# Reading a minibinder's interface with a tick MPN domain protein

The starting design is an 85-residue minibinder that lays its second and third helices against an MPN domain-containing protein from hard ticks (Ixodidae).

Starting binder: MSVEEKFAKLEELLEKFPDKELREYVLRKLVRYIENARESGDGESIFKALVKRLQMMLKFYNSGGLSPEQIEALEKLKKFLEENS

Target: MAGGSADVQFGVRAFSKMIMHCLKYPQNSVNGVLLADERRRAGDQASSQLHIVDSVPLFHQCLGLTPMLEVALVQIDQHCKNAGLVIAGYYQANEHLRDSAPDQIALRVADKVAENFADACLVMIDNQLVSLDCDKAPVVVYANQDGRWRERPFALAEKTLDVTSSLCRAKAYRALADFDNHLDDIRRDWCNLEINEEIARCL

In silico complex, binder last:
């Protein structure tokens, strides 16, 4: 899984929320965006590794509705500006268990992210490997090189798999909100602050 | 107009929205907004929140290739949302 020279590292919050999203909606395709700390890139010299610090679950009903995606991205972009973050990637898990390759929706959205963040990553989740045990990362990570998405090495922050498994076995994913949930009831936000605190307590 | 009459009018306009998949998605969300409005007792606030979301959605909707009749339906929806924003 992780190598000594991985190009991207996922933090515990980013990875665990992404996996919990899949477990909350195991019968659906799901997607979301990945966030990086803009200040770390600006303040760190010579760092070439992409650090994904959070994920934002988006949709579990209809992933390909461009206007609804744009509504979500506007809100997330504003959040990122206020928090010193940037949208740095996209993840998708497809409904069919054996269909983990990027489809046209995934490529279209990933391309949009790459237009605004050149180091963008695309994460495809293999639903066959998603489980409560979470003993390995059920993902394939891609980078955009000259308009083409090619697999890239990745690493997980320390404790990531253990914390994710603990959260999933505790059924924490039931409380996770995505943007679809927000669009059902605007009083329910998509920031998942309580989930974020629960993750921090596991560290 | 009562908030219930506003939701009913909005539903009528959304039924004529040109894009079938987006129309069905938005109509499913409308059902949830109506339920929330009845449960909360603050239906006007919930209705206005939906109007705001639909106005934003329409800013990103590509209306290229629509028939004149579909453009008219879309414009009626936009006008209603503006009047109730």
């Amino acid at each position: 899984m992780a190598g000594g020279s991985a190009d991207v590292q996922f933090g515990v919050r980013a990875f665990s929320k992404m996996i919990m999203h899949c477990l909350k909606y195991p019968q659906n395709s799901v997607n979301g965006v990945l966030l990086a700390d803009e200040r770390r890139r600006a303040g760190d010299q010579a760092s070439s590794q992409l650090h994904i610090v959070d994920s934002v679950p988006l949709f579990h009903q209809c992933l390909g509705l461009t206007p609804m995606l744009e509504v979500a991205l506007v809100q997330i972009d504003q959040h990122c500006k206020n928090a010193g973050l940037v949208i740095a990637g996209y993840y998708q898990a497809n409904e069919h268990l054996r269909d983990s390759a990027p489809d046209q929706i995934a490529l279209r959205v990933a391309d949009k992210v790459a237009e605004n963040f050149a180091d963008a990553c695309l994460v495809m989740i293999d639903n066959q490997l998603v489980s409560l045990d979470c003993d390995k990362a059920p993902v394939v990570v891609y980078a955009n090189q000259d308009g083409r998405w090619r697999e890239r090495p990745f690493a997980l922050a320390e404790k990531t798999l253990d914390v994710t498994s603990s959260l999933c076995r505790a059924k924490a994913y039931r409380a996770l909100a995505d943007f679809d949930n927000h669009l059902d009831d605007i009083r329910r936000d998509w920031c998942n602050l309580e989930i974020n605190e629960e993750i921090a307590r596991c560290l | 107009m009562s908030v219930e009459e506003k939701f009913a009018k909005l539903e009528e306009l959304l039924e004529k929205f040109p894009d079938k998949e987006l129309r069905e998605y938005v109509l499913r969300k409308l059902v949830r907004y109506i339920e929330n409005a009845r449960e909360s007792g603050d239906g006007e606030s919930i209705f206005k929140a939906l109007v705001k979301r639909l106005q934003m959605m329409l800013k990103f909707y590509n209306s290229g290739g629509l028939s004149p009749e579909q453009i008219e339906a879309l414009e009626k929806l936009k006008k209603f949302l503006e009047e109730n924003s």

All structures and binding effects described here are predicted, and none is measured.

The binder's Leu22, Tyr25, Met56, Met57 and Phe60 cover a largely nonpolar target surface that includes Leu65, Pro67, Met68, Val71 and Val74. Its Lys29, Arg32 and Asn36 face an acidic patch formed by the target's Asp180 and Asp184. Every swap is made in the binder, and each mutant is compared with its parent, the best design so far.

## The nonpolar surface and the acidic patch

What happens when Leu22 goes to Ile, Lys29 to Phe and Phe60 to Arg? Leu22 rests on the target's Leu65, Pro67 and Met68, Lys29 forms salt bridges with its Asp180 and Asp184, and Phe60 covers its Pro67, Glu70 and Val74. The modelled interaction gets much weaker, and no reliable pose emerges. Losing both charge pairing and nonpolar cover is a plausible cause.

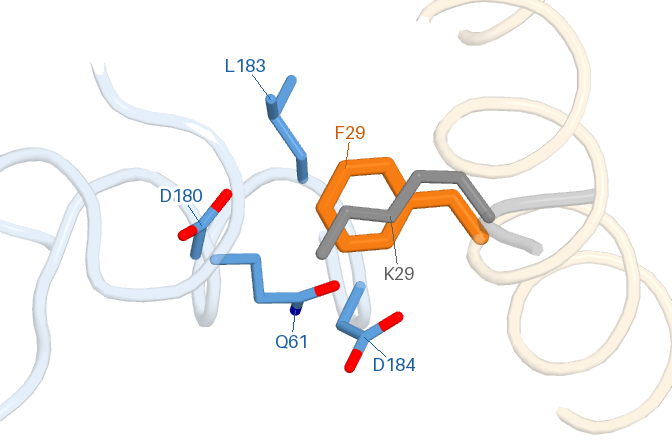
Lys29 to Phe, with the old side chain gray, the new one orange, and target Gln61, Asp180, Leu183 and Asp184 blue. Each close-up shows one of several predicted models, with close polar atoms joined by dashes; the text follows the consensus of the predictions, so the two can differ.

How about Tyr25 to Ala, Ala49 to Pro and Phe60 to Trp? Tyr25 lies against target Cys62, Leu65, Met68 and Leu183 and hydrogen-bonds to Asp180, Ala49 grazes target Ile186, and Phe60 covers the nonpolar surface. This mutant badly underperforms in silico and cannot be placed with confidence. Alanine removes a well-connected ring and proline may distort helix 3, though neither is tested alone.

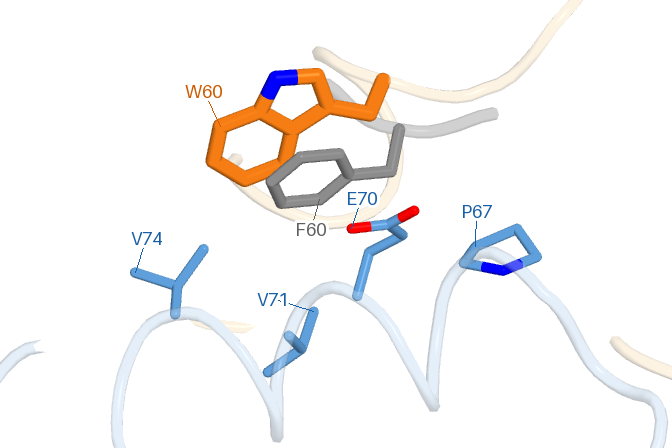
Phe60 to Trp, laid onto the parent's pose beside target Pro67, Glu70, Val71 and Val74.

Glu21 leans on target Leu65, while Lys29 pairs with the aspartates. What follows from Glu21 to Leu with Lys29 to Glu? The pair is expected to reduce affinity sharply, and the binding pose becomes uncertain. Repulsion between the new glutamate and the acidic patch is the likeliest explanation.

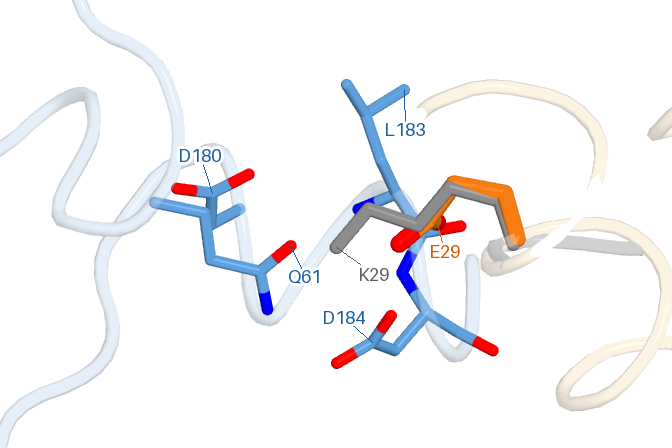
Lys29 to Glu, overlaid on the parent's pose near target Asp180 and Asp184.

## Around the target's Gln75 and Leu183

Lys52 has no lasting contact with the target. What does Lys52 to Tyr do? The modelled interaction stays about the same. The ring only brushes target Gln75, probably too lightly to matter.

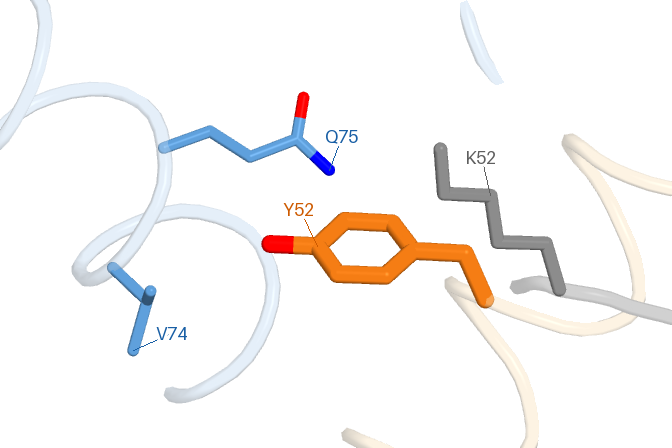
Lys52 to Tyr beside target Val74 and Gln75.

What of Leu22 to Met on the nonpolar surface, with Tyr33 to Trp and Ala49 to Gly, both beside target Ile186? The mutant matches its parent in silico and is set aside. Met22 keeps leucine's partners, Gly49 still grazes Ile186, and Trp33 adds packing on target Leu183 and a hydrogen bond to its backbone. Extra contacts need not bring a predicted gain.

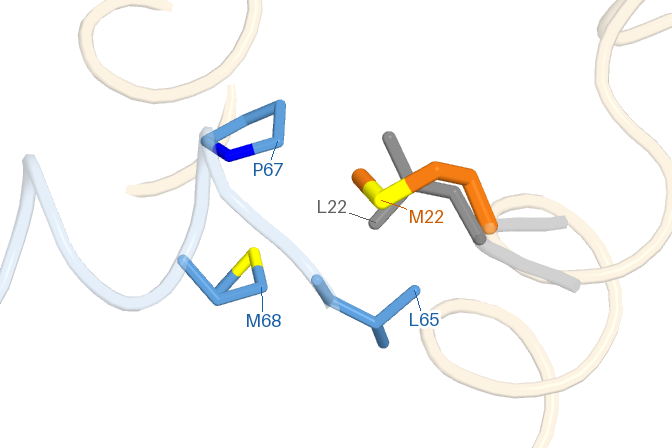
Leu22 to Met against target Leu65, Pro67 and Met68.

Arg53, on helix 3, hydrogen-bonds to target His182. How does Arg53 to Tyr fare? The modelled interaction gets much stronger, and this mutant becomes the parent. Tyrosine keeps a bond to His182 while settling against target Val71, Gln75 and Leu183, and binder Met56 now reaches Gln75 too. The site seems to suit an uncharged side chain that can both pack and hydrogen-bond.

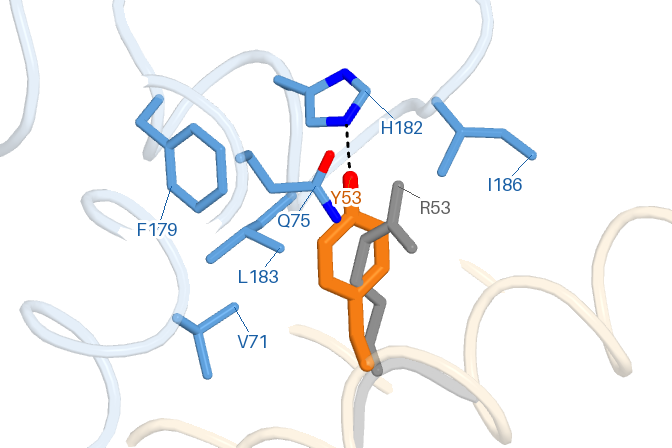
Arg53 to Tyr among target Val71, Gln75, His182 and Leu183.

## Along the target's loops

Arg32 rests on target Asp184, and Asn36 bonds to that residue's backbone. What comes of Arg32 to Asn with Asn36 to Ser? Expected affinity hardly moves, so the parent stays. Asn32 gains a hydrogen bond to Asp184, while Ser36 only skims target Asp184 and Arg187. The new bond may offset the lost one.

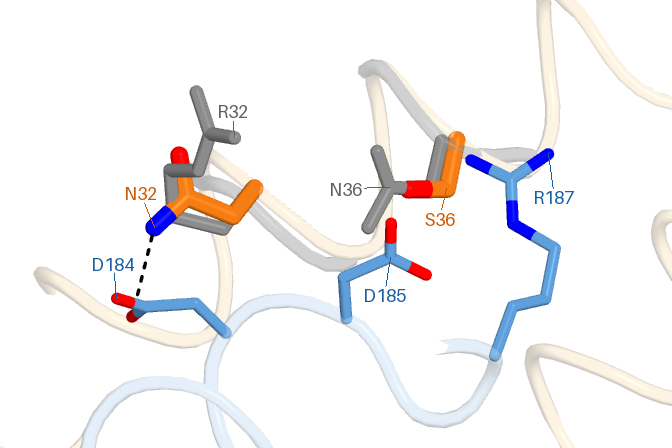
Arg32 to Asn and Asn36 to Ser near target Asp184, Asp185 and Arg187.

What if Tyr33 goes to Ala, Leu50 to Trp and Tyr61 to Phe? Tyr33 sits on target Ile186, Leu50 has no steady partner, and Tyr61, in a loop, just reaches target Pro67. The mutant outperforms its parent in silico, and all three swaps are carried forward. Ala33 loses contact, Trp50 covers target Leu183 and Ile186, and Phe61 settles on Pro67. Binder Tyr53 also gains Ile186, while Met56 leaves target Gln75. These contacts cannot tell us which swap matters.

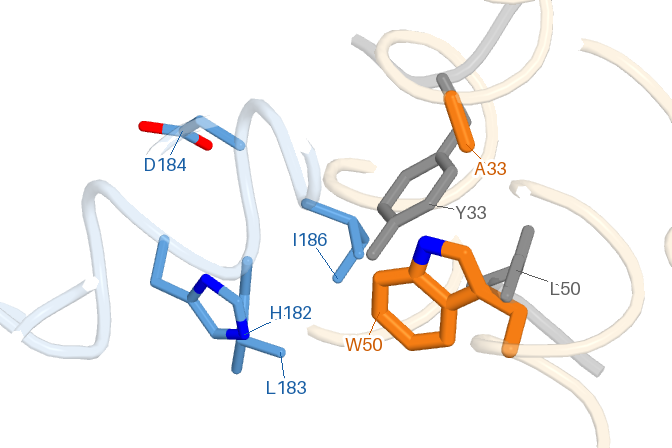
Tyr33 to Ala and Leu50 to Trp near target Leu183 and Ile186.

So what does Trp50 to Leu do, taking that ring off Leu183 and Ile186? The modelled interaction is essentially unchanged, and the parent keeps Trp50. Leucine makes no stable contact, which suggests that the preceding gain owes more to Ala33, Phe61 or both than to tryptophan.

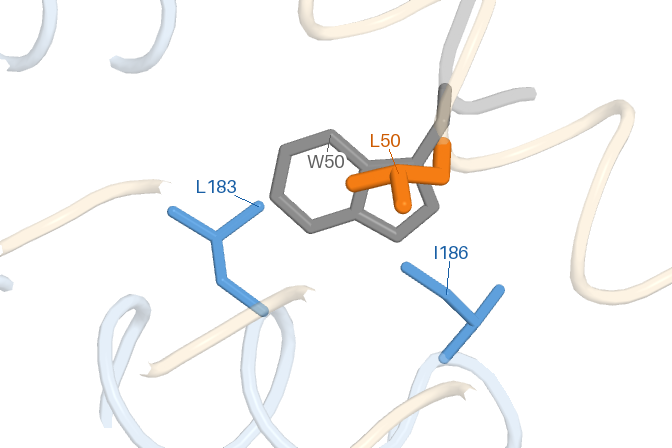
Trp50 to Leu beside target Leu183 and Ile186.

Arg28 lightly touches target Gln61 and Cys62. Does Arg28 to Met make a difference? The mutant is level with its parent in silico and is not kept. Met28 finds no regular partner, and binder Lys29 picks up a hydrogen bond to Gln61. Position 28 looks peripheral.

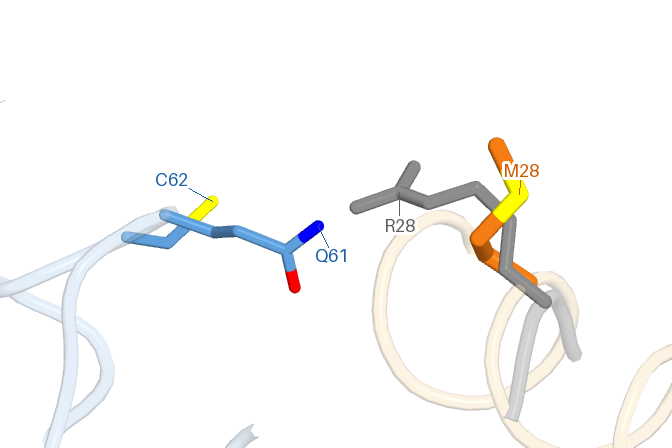
Arg28 to Met near target Gln61 and Cys62.

## Across both contact helices

What should we expect from Leu22 to Glu with Tyr53 to Phe? Leu22 covers the nonpolar surface, and Tyr53 bonds to target His182 amid broad packing. The swaps are expected to reduce affinity greatly. Glu22 loses target Leu65, Phe53 retains only target Val71 and Leu183, and binder Trp50 and Phe61 lose their contacts. A charge on nonpolar ground and a missing hydroxyl could each contribute.

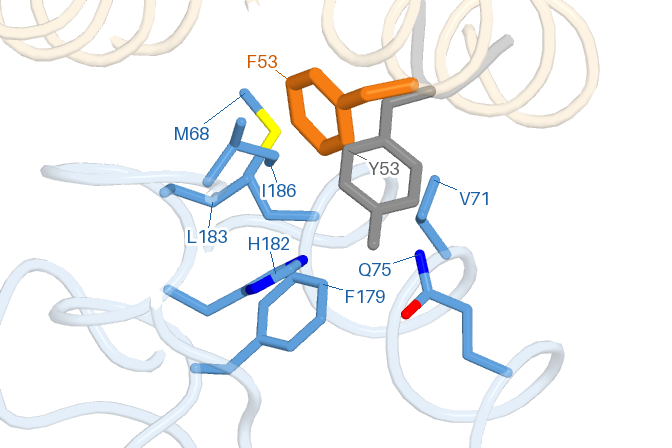
Tyr53 to Phe among target Val71, Gln75, His182 and Leu183.

Asn36 holds the backbone of target Asp184, and Met57 touches target Met68. How do Asn36 to Phe and Met57 to Phe fare together? The modelled interaction gets far weaker. Phe36 gives up the bond and merely grazes target Asp185 and Arg187. Phe57 lies on target Pro67 and Met68, while binder Leu22 loses Met68. The lost bond, or crowding by the ring at 57, may be responsible.

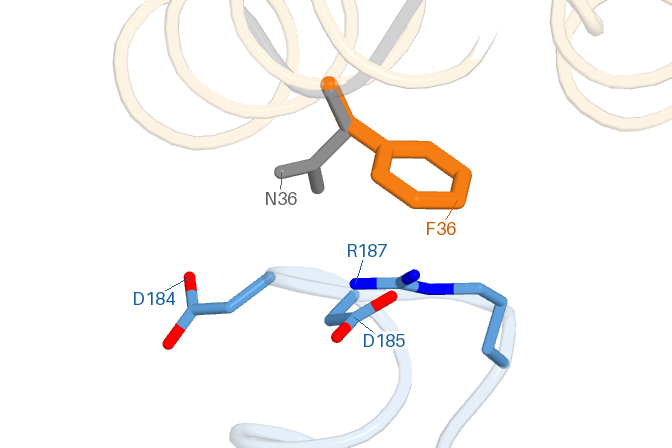
Asn36 to Phe beside target Asp184, Asp185 and Arg187.

And Asn36 to Tyr, at that same backbone bond, with Phe60 to Arg on the nonpolar surface? This mutant underperforms in silico by a wide margin. Tyr36 lies against target Asp185 and Arg187 without the bond. Arg60 keeps target Pro67 and Glu70 but loses Val74, and forms no salt bridge with the glutamate. The new contacts apparently cannot repay those surrendered.

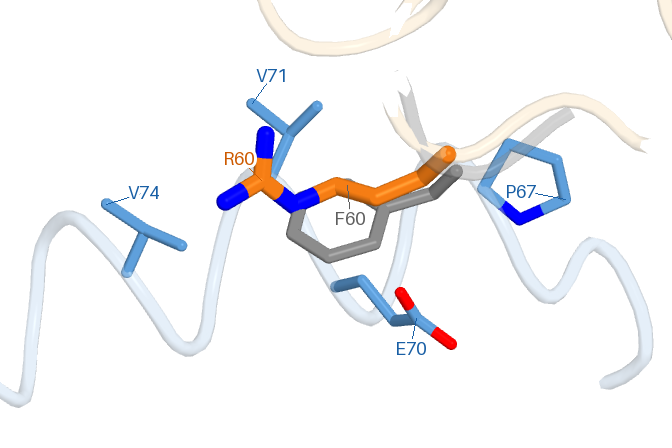
Phe60 to Arg beside target Pro67, Glu70, Val71 and Val74.

Ile46 has no consistent target contact, while Met56 touches target Val71 and Val74. What about Ile46 to Phe with Met56 to Ile? The pair is expected to enhance affinity and gives the new parent. Phe46 spreads over target Asp185, Ile186 and Arg187, and Ile56 keeps methionine's partners. Binder Ala33 gains a backbone-to-backbone bond with target Asp184 and binder Ser40 reaches Arg187, though Trp50 and Tyr53 release Ile186 and Phe60 leaves target Pro67. Better coverage of the loop is a reasonable explanation, but neither swap is isolated.

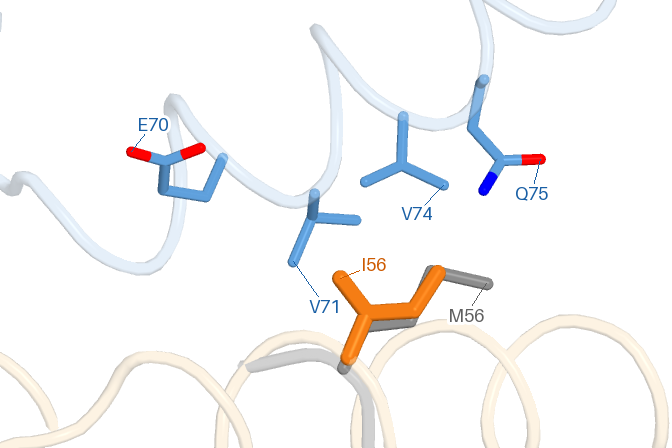
Met56 to Ile near target Glu70, Val71, Val74 and Gln75.

## The polar contacts

Glu39 forms a salt bridge with target Arg187, and Tyr53 bonds to target His182. Where do Glu39 to Arg and Tyr53 to Asn leave us? Expected affinity is about the same, and the parent stands. Arg39 loses contact, while Asn53 touches target Val71 and hydrogen-bonds to Gln75. The bridge seems dispensable, and a small, uncharged polar residue can apparently serve at 53.

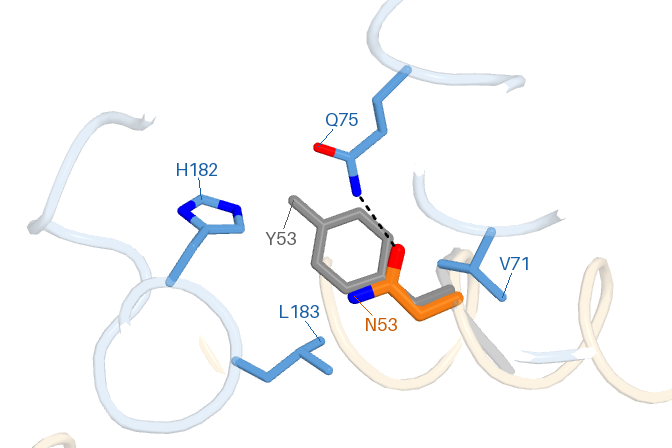
Tyr53 to Asn among target Val71, Gln75, His182 and Leu183.

What results from Leu22 to Phe, Arg28 to His and Lys29 to Glu? Leu22 sits on the nonpolar surface, Arg28 and Lys29 now both bond to target Gln61, and Lys29 still bridges the aspartates. The modelled interaction gets very much weaker. Phe22 retains only target Pro67, His28 disengages, and Glu29 puts negative charge near target Asp184. Repulsion and a poorly fitting ring are both suspects.

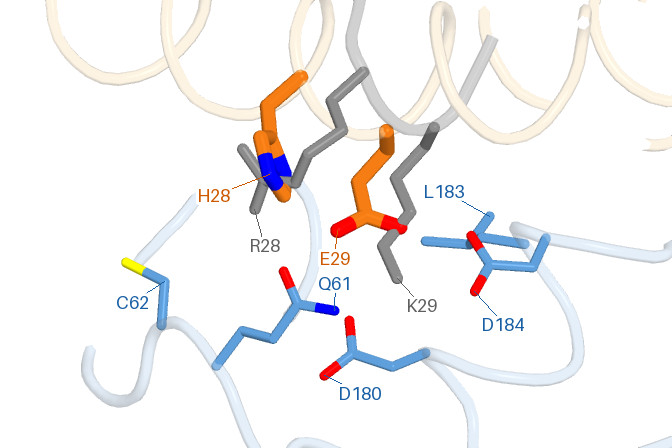
Lys29 to Glu and Arg28 to His near target Gln61, Asp180 and Asp184.

What does Arg28 to His do alone, given arginine's bond to Gln61? It ties with the parent in silico and is not adopted. Histidine again has no steady contact, so that bond seems to matter little, and the previous loss points toward Phe22, Glu29 or both.

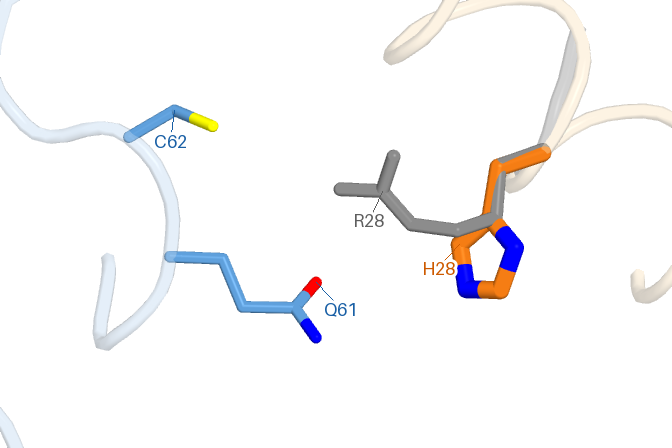
Arg28 to His beside target Gln61 and Cys62.

How about Ala33 to Pro, Glu39 to Gln and Tyr53 to Phe, whose old residues pair with target Asp184, Arg187 and His182 respectively? Together they are expected to reduce affinity steeply. Pro33 touches Asp184 without the backbone bond, Gln39 disengages, and Phe53 lies on target Met68, Val71, Phe179 and Leu183 with no hydrogen bond. Binder Asn36 loses its bond too. Proline, lacking an amide hydrogen, may disturb helix 2, although the missing hydroxyl could also count.

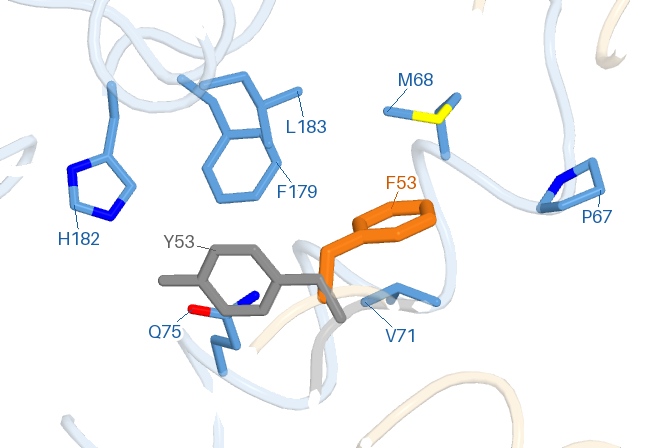
Tyr53 to Phe among target Met68, Val71, Phe179, His182 and Leu183.

## The interface as a whole

The best design carries Tyr33 to Ala, Ile46 to Phe, Leu50 to Trp, Arg53 to Tyr, Met56 to Ile and Tyr61 to Phe. It far outperforms the start in silico, with a confidently predicted interface.

Final binder: MSVEEKFAKLEELLEKFPDKELREYVLRKLVRAIENARESGDGESFFKAWVKYLQIMLKFFNSGGLSPEQIEALEKLKKFLEENS

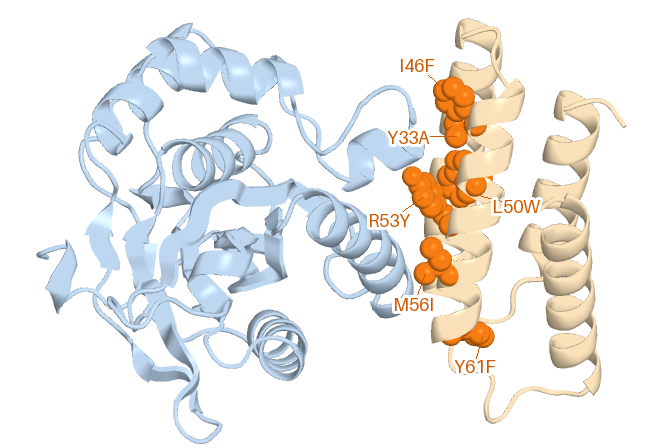
The final complex, with the target pale blue, the binder pale orange and side chains that differ from the start as orange spheres.

What, then, does this target want? The predictions favor hydrophobic side chains at binder positions 22, 56, 57 and 60 over the nonpolar surface, with Tyr25 spanning from there to the acidic patch. At that patch they favor Lys29 for its positive charge and Asn36 for its backbone bond. Position 53 gives the clearest single gain and appears to suit an uncharged residue that packs and hydrogen-bonds, such as tyrosine. Phe46 against the target's loop, together with Ile56, is also favored, while binder positions 28, 39, 50 and 52 look tolerant.

The warnings all come from combined swaps, so each is less certain. The predictions argue against glutamate at binder position 22 or 29, arginine at 60, aromatic rings at 36, phenylalanine at 53, and proline within either contact helix.